# Antibody Fv variants against a Burkholderia glumae response regulator

A tryptophan on one helix of the target, a response regulator from Burkholderia glumae, lay against the light chain (LC) of the starting antibody Fv. The heavy chain (HC) covered an adjacent loop and several acidic residues. All structures and changes in binding described here were computed, not measured.

Target sequence: MNGQRTWICSGRKFSRAAARPVKVLVVDDDSDSADVAVIYLALMGIEARANKSSRETLAEFRLFAPDVVLLDINMPDLNGFDVARWLRGSTPAQNTVIVAYTCEAWEEIEACAVDAGFDGYFQKASEPALLVRFLKGYEKAGSVDER

Starting Fv: VH: EVQLVQSGAEVKKPGASVKVSCKASGYTNKWSSFYWVRQAPGQGLEWIGEISQYNGNTNFNEKFKSRATLTVDTSTSTAYLELSSLRSEDTAVYYCARDSSLAYWGQGTLVTVSS VL: DIQMTQSPSSLSASVGDRVTITCKASQNVYNVLAWFQQKPGKAPKGLIRSAKTLLSGVPSRFSGSGSGTDFTLTISSLQPEDFATYYCQQNFELPTTFGQGTKVEIK

Numbering runs sequentially along each chain. Antibody residues are marked HC or LC, and unmarked residues belong to the target. Each variant was made from, and compared with, the best design up to that point, called the template.

## HC p.Trp31His + HC p.Tyr54Lys

HC Trp31 in CDR-H1 lay against Ile73, Asn79, Phe81, Glu104 and Ile109, and its backbone hydrogen-bonded to Asn79. HC Tyr54 in CDR-H2 touched Asn74 and hydrogen-bonded to Glu104. The variant was predicted to be a weaker binder than the template. It could not be placed reliably on the target. Histidine probably filled the partly hydrophobic patch less well than tryptophan, although the lysine may also have contributed.

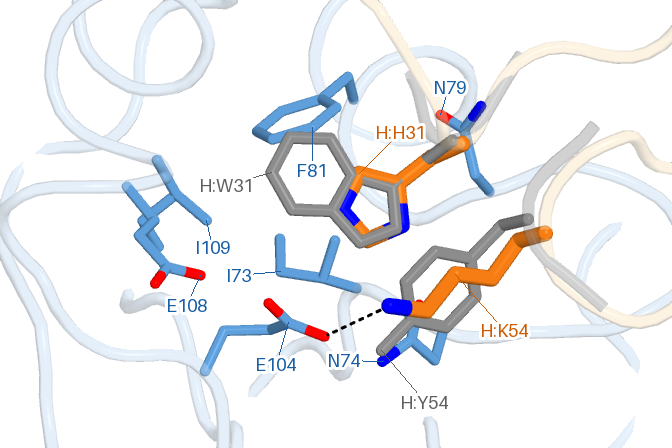
HC p.Trp31His + HC p.Tyr54Lys near Ile73, Asn74, Phe81 and Glu104, with old side chains gray, new ones orange and target residues blue. Dashes in these pictures mark polar contacts in a single prediction; some don't hold up in repeat predictions, and the text doesn't count them.

## LC p.Asn31Phe

LC Asn31 in CDR-L1 hydrogen-bonded to the backbone of Trp86 and Gly89. Following the mutation, the Fv was expected to bind far less tightly. No dependable binding geometry emerged. Phenylalanine cannot make these hydrogen bonds, and its ring may have been too bulky so near the target's main chain.

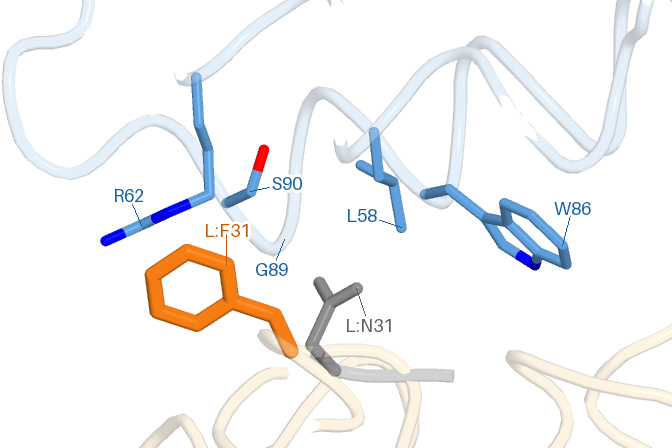
LC p.Asn31Phe beside Trp86, Gly89 and Ser90.

## HC p.Tyr54His

This mutation replaced only the CDR-H2 tyrosine that touched Asn74 and bonded to Glu104. The variant was modelled to bind about as well as the template, which was retained. HC His54 both touched and hydrogen-bonded to Asn74, and HC Trp31 gained contact with that residue. The bond to Glu104 disappeared, as did one between HC Asn59 and Asp77. Gains and losses appeared to cancel.

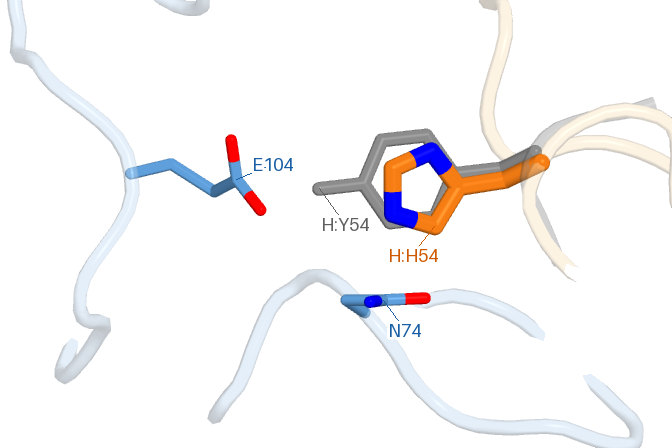
HC p.Tyr54His with Asn74 and Glu104.

## HC p.Asn55Ser + LC p.Phe92Leu

HC Asn55 in CDR-H2 only grazed Met75 and Pro76, and LC Phe92 in CDR-L3 made little contact with Arg55. The variant was a stronger predicted binder and became the template. HC Ser55 remained peripheral, while the backbone of LC Leu92 hydrogen-bonded to Arg55. HC Asn57 gained a bond to the Pro76 backbone and HC Trp31 reached Asn74, though HC Ser100 stopped packing against Asp82. Smaller side chains may have let the loops settle, but neither mutation was tested alone.

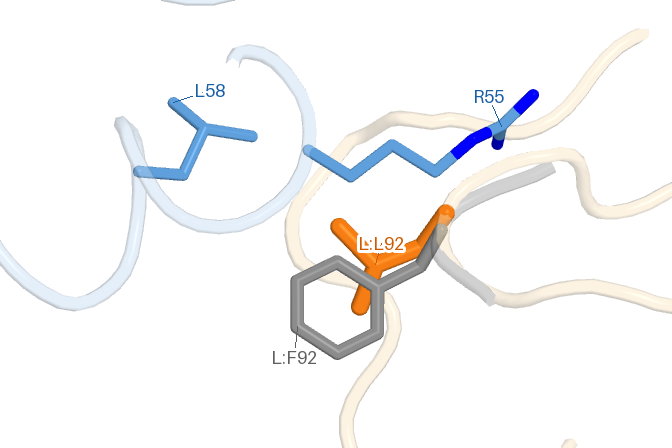
LC p.Phe92Leu near Arg55 and Leu58.

## HC p.Ser100Ala

HC Ser100 in CDR-H3 hydrogen-bonded to Asp82. With alanine there, the Fv was predicted to bind more tightly, and the mutation was carried forward. HC Ala100 rested against Asp82 and Trp86, and HC Asn29 gained contact with Phe81, while LC Leu92 lost its bond to Arg55. A methyl group probably suited this spot better than a hydroxyl, which has to shed water before it can bond.

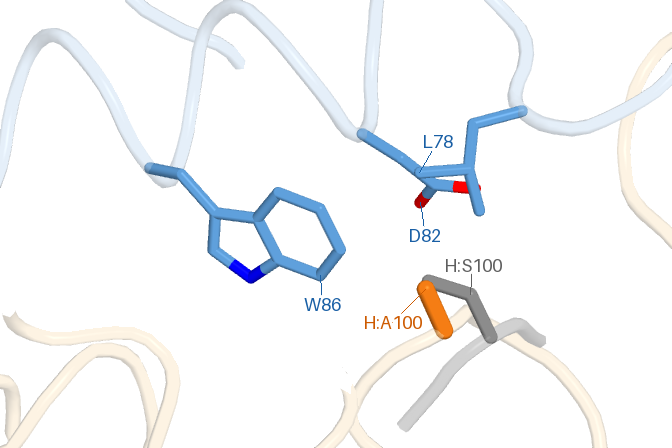
HC p.Ser100Ala among Leu78, Asp82 and Trp86.

## LC p.Asn31His

Histidine replaced the CDR-L1 asparagine that bonded to the Trp86 and Gly89 backbone. The variant was expected to bind much less tightly than the template. As with phenylalanine, its position on the target was uncertain. Since histidine can form hydrogen bonds, polarity alone seemed insufficient, and the size and geometry of the asparagine amide probably mattered.

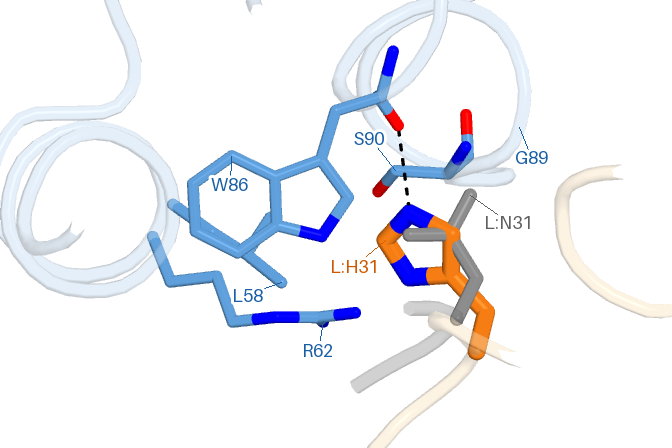
LC p.Asn31His beside Trp86, Gly89 and Ser90.

## HC p.Asp99Ala

HC Asp99 in CDR-H3 sat close to Asp82, another negative charge. The alanine variant was computed to be a weaker binder. HC Ala99 made no lasting contact with the target, HC Ala100 lost Trp86, and HC Asn29 lost Phe81. The aspartate may have helped to shape CDR-H3, a role that could outweigh its apparent repulsion from the target.

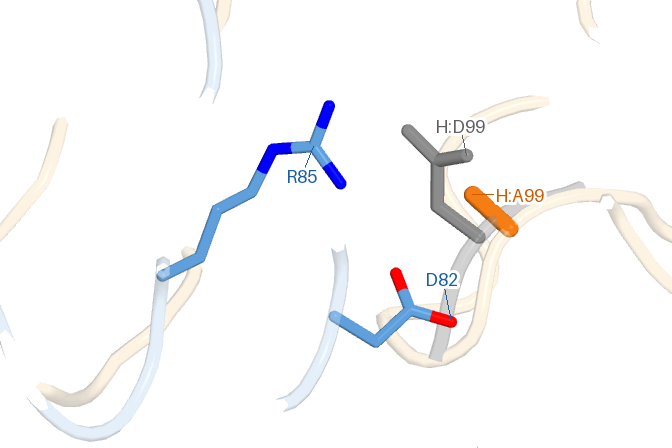
HC p.Asp99Ala near Asp82 and Arg85.

## HC p.Asn59Asp + LC p.Leu94Phe

HC Asn59 in CDR-H2 hydrogen-bonded to Asp77, and LC Leu94 in CDR-L3 lay against Arg55. Following these mutations, predicted binding was far weaker. The complex could not be modelled with confidence. Exchanging a hydrogen-bond donor for a carboxylate next to Asp77 plausibly caused repulsion, but the larger LC side chain could have shared the blame.

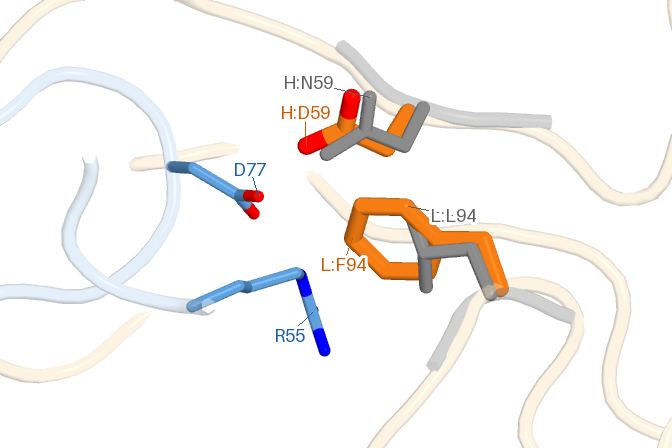
LC p.Leu94Phe + HC p.Asn59Asp near Arg55 and Asp77, with the variant laid onto the template's pose.

## HC p.Tyr54Gln

Glutamine replaced the tyrosine that met Asn74 and Glu104. The variant was expected to bind roughly as well as the template and was not adopted. HC Gln54 hydrogen-bonded to Asn79, but the Fv sat differently on the target, making this an imperfect comparison of side chains. Together with the histidine result, it suggested some tolerance for neutral polar residues here.

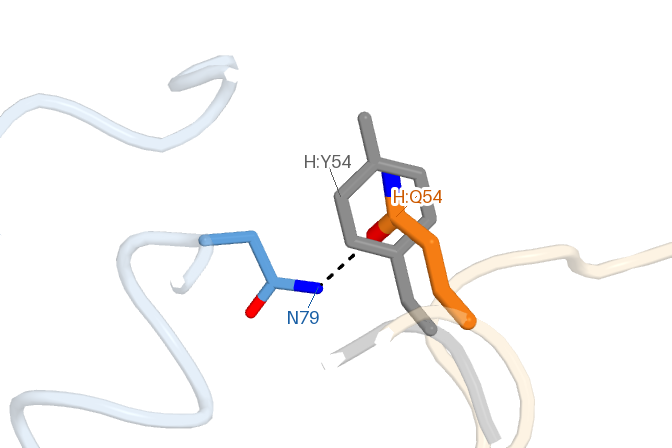
HC p.Tyr54Gln beside Asn79, with the template laid onto the variant's pose.

## LC p.Tyr30Met + LC p.Val32Phe

In CDR-L1, LC Tyr30 lay across Leu58, Ala59 and Arg62, while LC Val32 touched Trp86. The variant was a much weaker predicted binder than the template. No trustworthy pose was obtained. Methionine may have lacked the flat surface needed on the helix, or phenylalanine may have crowded Trp86, and the two effects could not be separated.

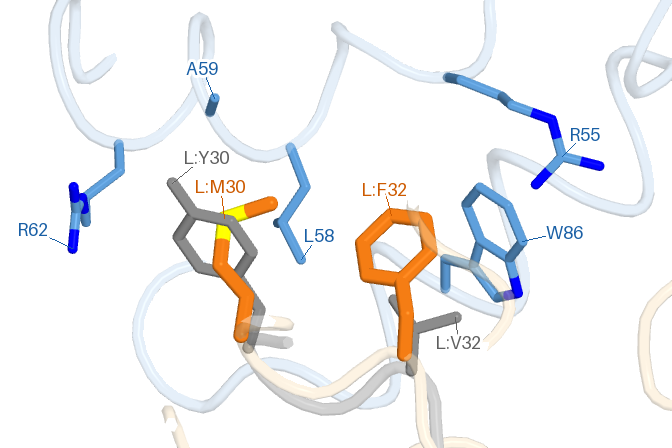
LC p.Tyr30Met + LC p.Val32Phe with Leu58, Ala59, Arg62 and Trp86.

## HC p.Lys30Arg + LC p.Leu94Phe

HC Lys30 in CDR-H1 formed a salt bridge with Glu108, and LC Leu94 touched Arg55. After both were replaced, the Fv was modelled to bind less tightly. HC Arg30 kept the salt bridge, and LC Phe94 reached Asp77 as well as Arg55. However, hydrogen bonds from HC Trp31, HC Asn57 and HC Asn59 to Asn79, Pro76 and Asp77, respectively, were lost. The ring may have disturbed this target loop, consistent with the earlier LC Phe94 variant, though it was never tested alone.

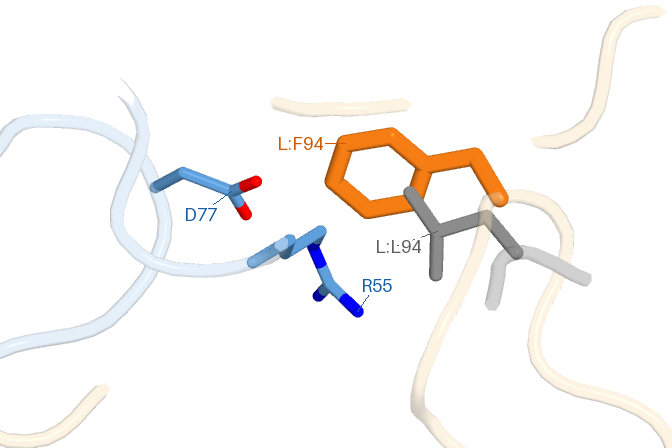
LC p.Leu94Phe with Arg55 and Asp77.

## HC p.Asn59Gly + LC p.Ser50Thr

HC Asn59 bonded to Asp77, whereas LC Ser50 in CDR-L2 only brushed Arg85, Trp86 and Gly89. The variant was expected to bind less tightly than the template. HC Gly59 had no persistent target contact, and HC Asn57 lost its bond to Pro76. LC Thr50 met Trp86, but HC Ala100 no longer did. Losing the Asp77 bond was a plausible cost, with threonine's effect unresolved.

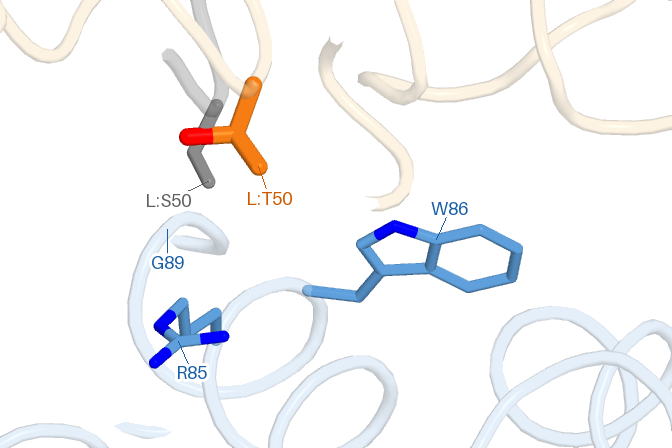
LC p.Ser50Thr near Arg85, Trp86 and Gly89.

## HC p.Asn29Tyr + LC p.Ser50Tyr

HC Asn29 in CDR-H1 rested against Phe81 and Cys112, and LC Ser50 lay just within reach of Arg85, Trp86 and Gly89. The double tyrosine variant was predicted to be a far weaker binder. Its placement was too uncertain to assign contacts. Either ring may have needed more room than its small predecessor had occupied.

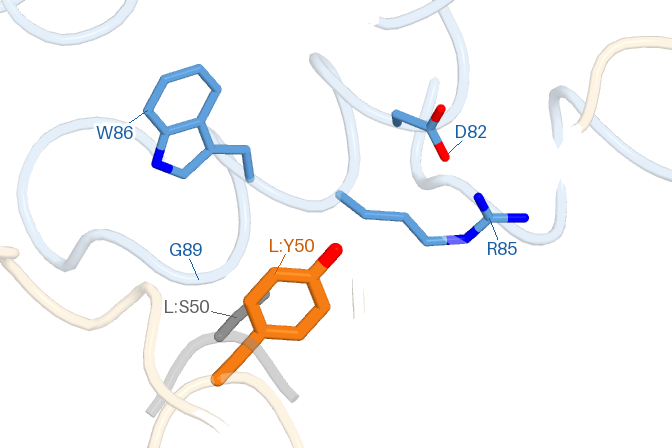
LC p.Ser50Tyr near Asp82, Arg85, Trp86 and Gly89.

## LC p.Tyr30Asp

Aspartate replaced the CDR-L1 tyrosine covering Leu58, Ala59 and Arg62. Following the mutation, the Fv was computed to bind much less tightly. LC Asp30 formed a salt bridge with Arg62 and still touched Leu58, but lost Ala59. The HC Asn57 bond to Pro76 and the HC Ala100 contact with Trp86 also disappeared. An exposed ion pair was apparently a poor substitute for broad aromatic packing, which would also fit the methionine variant.

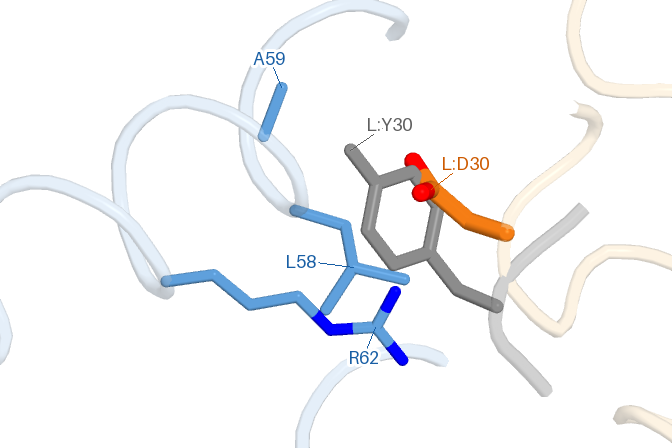
LC p.Tyr30Asp with Leu58, Ala59 and Arg62.

## HC p.Asn29Asp + LC p.Val32Pro

HC Asn29 touched Phe81 and Cys112, and LC Val32 lay against Trp86. The variant was expected to bind far less tightly than the template. HC Asp29 kept only Cys112, and LC Pro32 touched Leu58 and Trp86, while HC Ala100 lost Trp86. These modest shifts did not explain so large a drop. A charge near nonpolar residues, or proline straining CDR-L1, may have contributed.

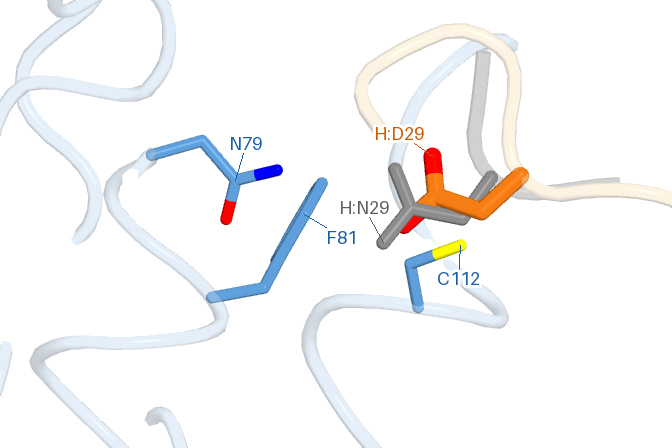
HC p.Asn29Asp near Asn79, Phe81 and Cys112.

## HC p.Ser52Gln + LC p.Glu93Lys

HC Ser52 in CDR-H2 scarcely reached Pro76, and LC Glu93 in CDR-L3 only skimmed Arg55. The variant was a stronger predicted binder and became the template. HC Gln52 lay against Pro76 and hydrogen-bonded to the Met75 backbone, while LC Lys93 stayed marginal. HC Asn57 lost its Pro76 bond, and HC Ala100 lost Trp86. Glutamine's longer reach was a plausible benefit, but the LC charge reversal could also have helped.

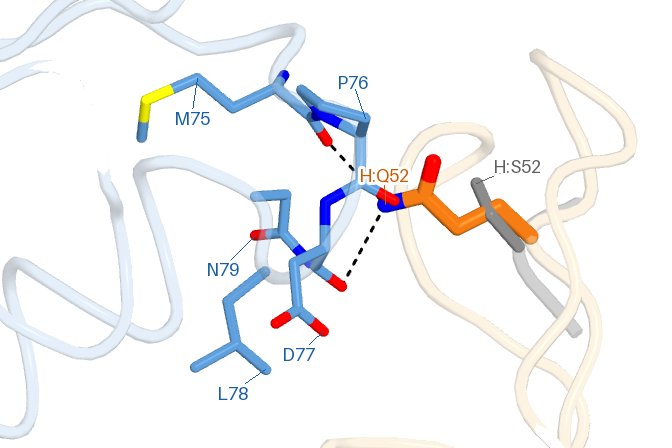
HC p.Ser52Gln beside Met75, Pro76 and Asp77.

## HC p.Asn57Tyr

In this template, HC Asn57 in CDR-H2 had only a glancing contact with Pro76. With tyrosine there, the Fv was predicted to bind more tightly, and the mutation was kept. HC Tyr57 lay against Pro76 and Asp77. Aromatic rings stack well on proline, so the gain probably came from covering more of this loop.

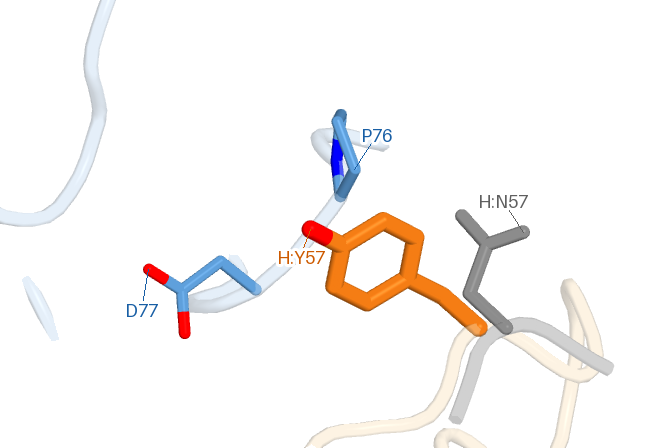
HC p.Asn57Tyr with Pro76 and Asp77.

## Resulting design

The best design carried HC p.Ser52Gln + HC p.Asn55Ser + HC p.Asn57Tyr + HC p.Ser100Ala + LC p.Phe92Leu + LC p.Glu93Lys. Its interface was modelled confidently, and its predicted binding was far stronger than that of the starting Fv.

Final Fv: VH: EVQLVQSGAEVKKPGASVKVSCKASGYTNKWSSFYWVRQAPGQGLEWIGEIQQYSGYTNFNEKFKSRATLTVDTSTSTAYLELSSLRSEDTAVYYCARDASLAYWGQGTLVTVSS VL: DIQMTQSPSSLSASVGDRVTITCKASQNVYNVLAWFQQKPGKAPKGLIRSAKTLLSGVPSRFSGSGSGTDFTLTISSLQPEDFATYYCQQNLKLPTTFGQGTKVEIK

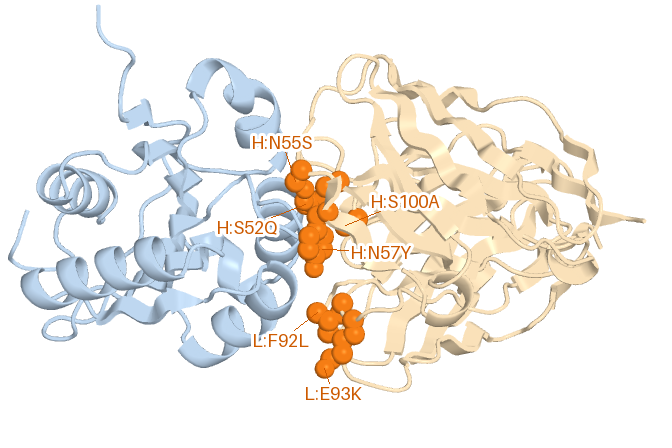
The final complex, with the target pale blue, the Fv pale orange and side chains that differ from the start as orange spheres.

## What the predictions favored

On the light chain, the predictions favored an aromatic LC Tyr30 across Leu58, Ala59 and Arg62, and the compact amide of LC Asn31 at the Gly89 backbone. LC Val32 stayed against Trp86, while LC Asn91 and LC Leu94 held Arg55.

On the heavy chain, they favored retaining the large HC Trp31 over Ile73, Phe81 and Ile109, a positive HC Lys30 by Glu108, and a small nonpolar HC Ala100 by Asp82. The Met75 to Asp77 loop suited neutral hydrogen-bonding residues, HC Gln52 and HC Asn59, alongside the ring of HC Tyr57. HC position 54 tolerated some variation.

The clearest changes to avoid were rings at LC position 31, aspartate at LC position 30, and alanine in place of HC Asp99. Paired mutations argued less firmly against extra bulk near Trp86 or at LC position 94, and against an added negative charge facing Asp77.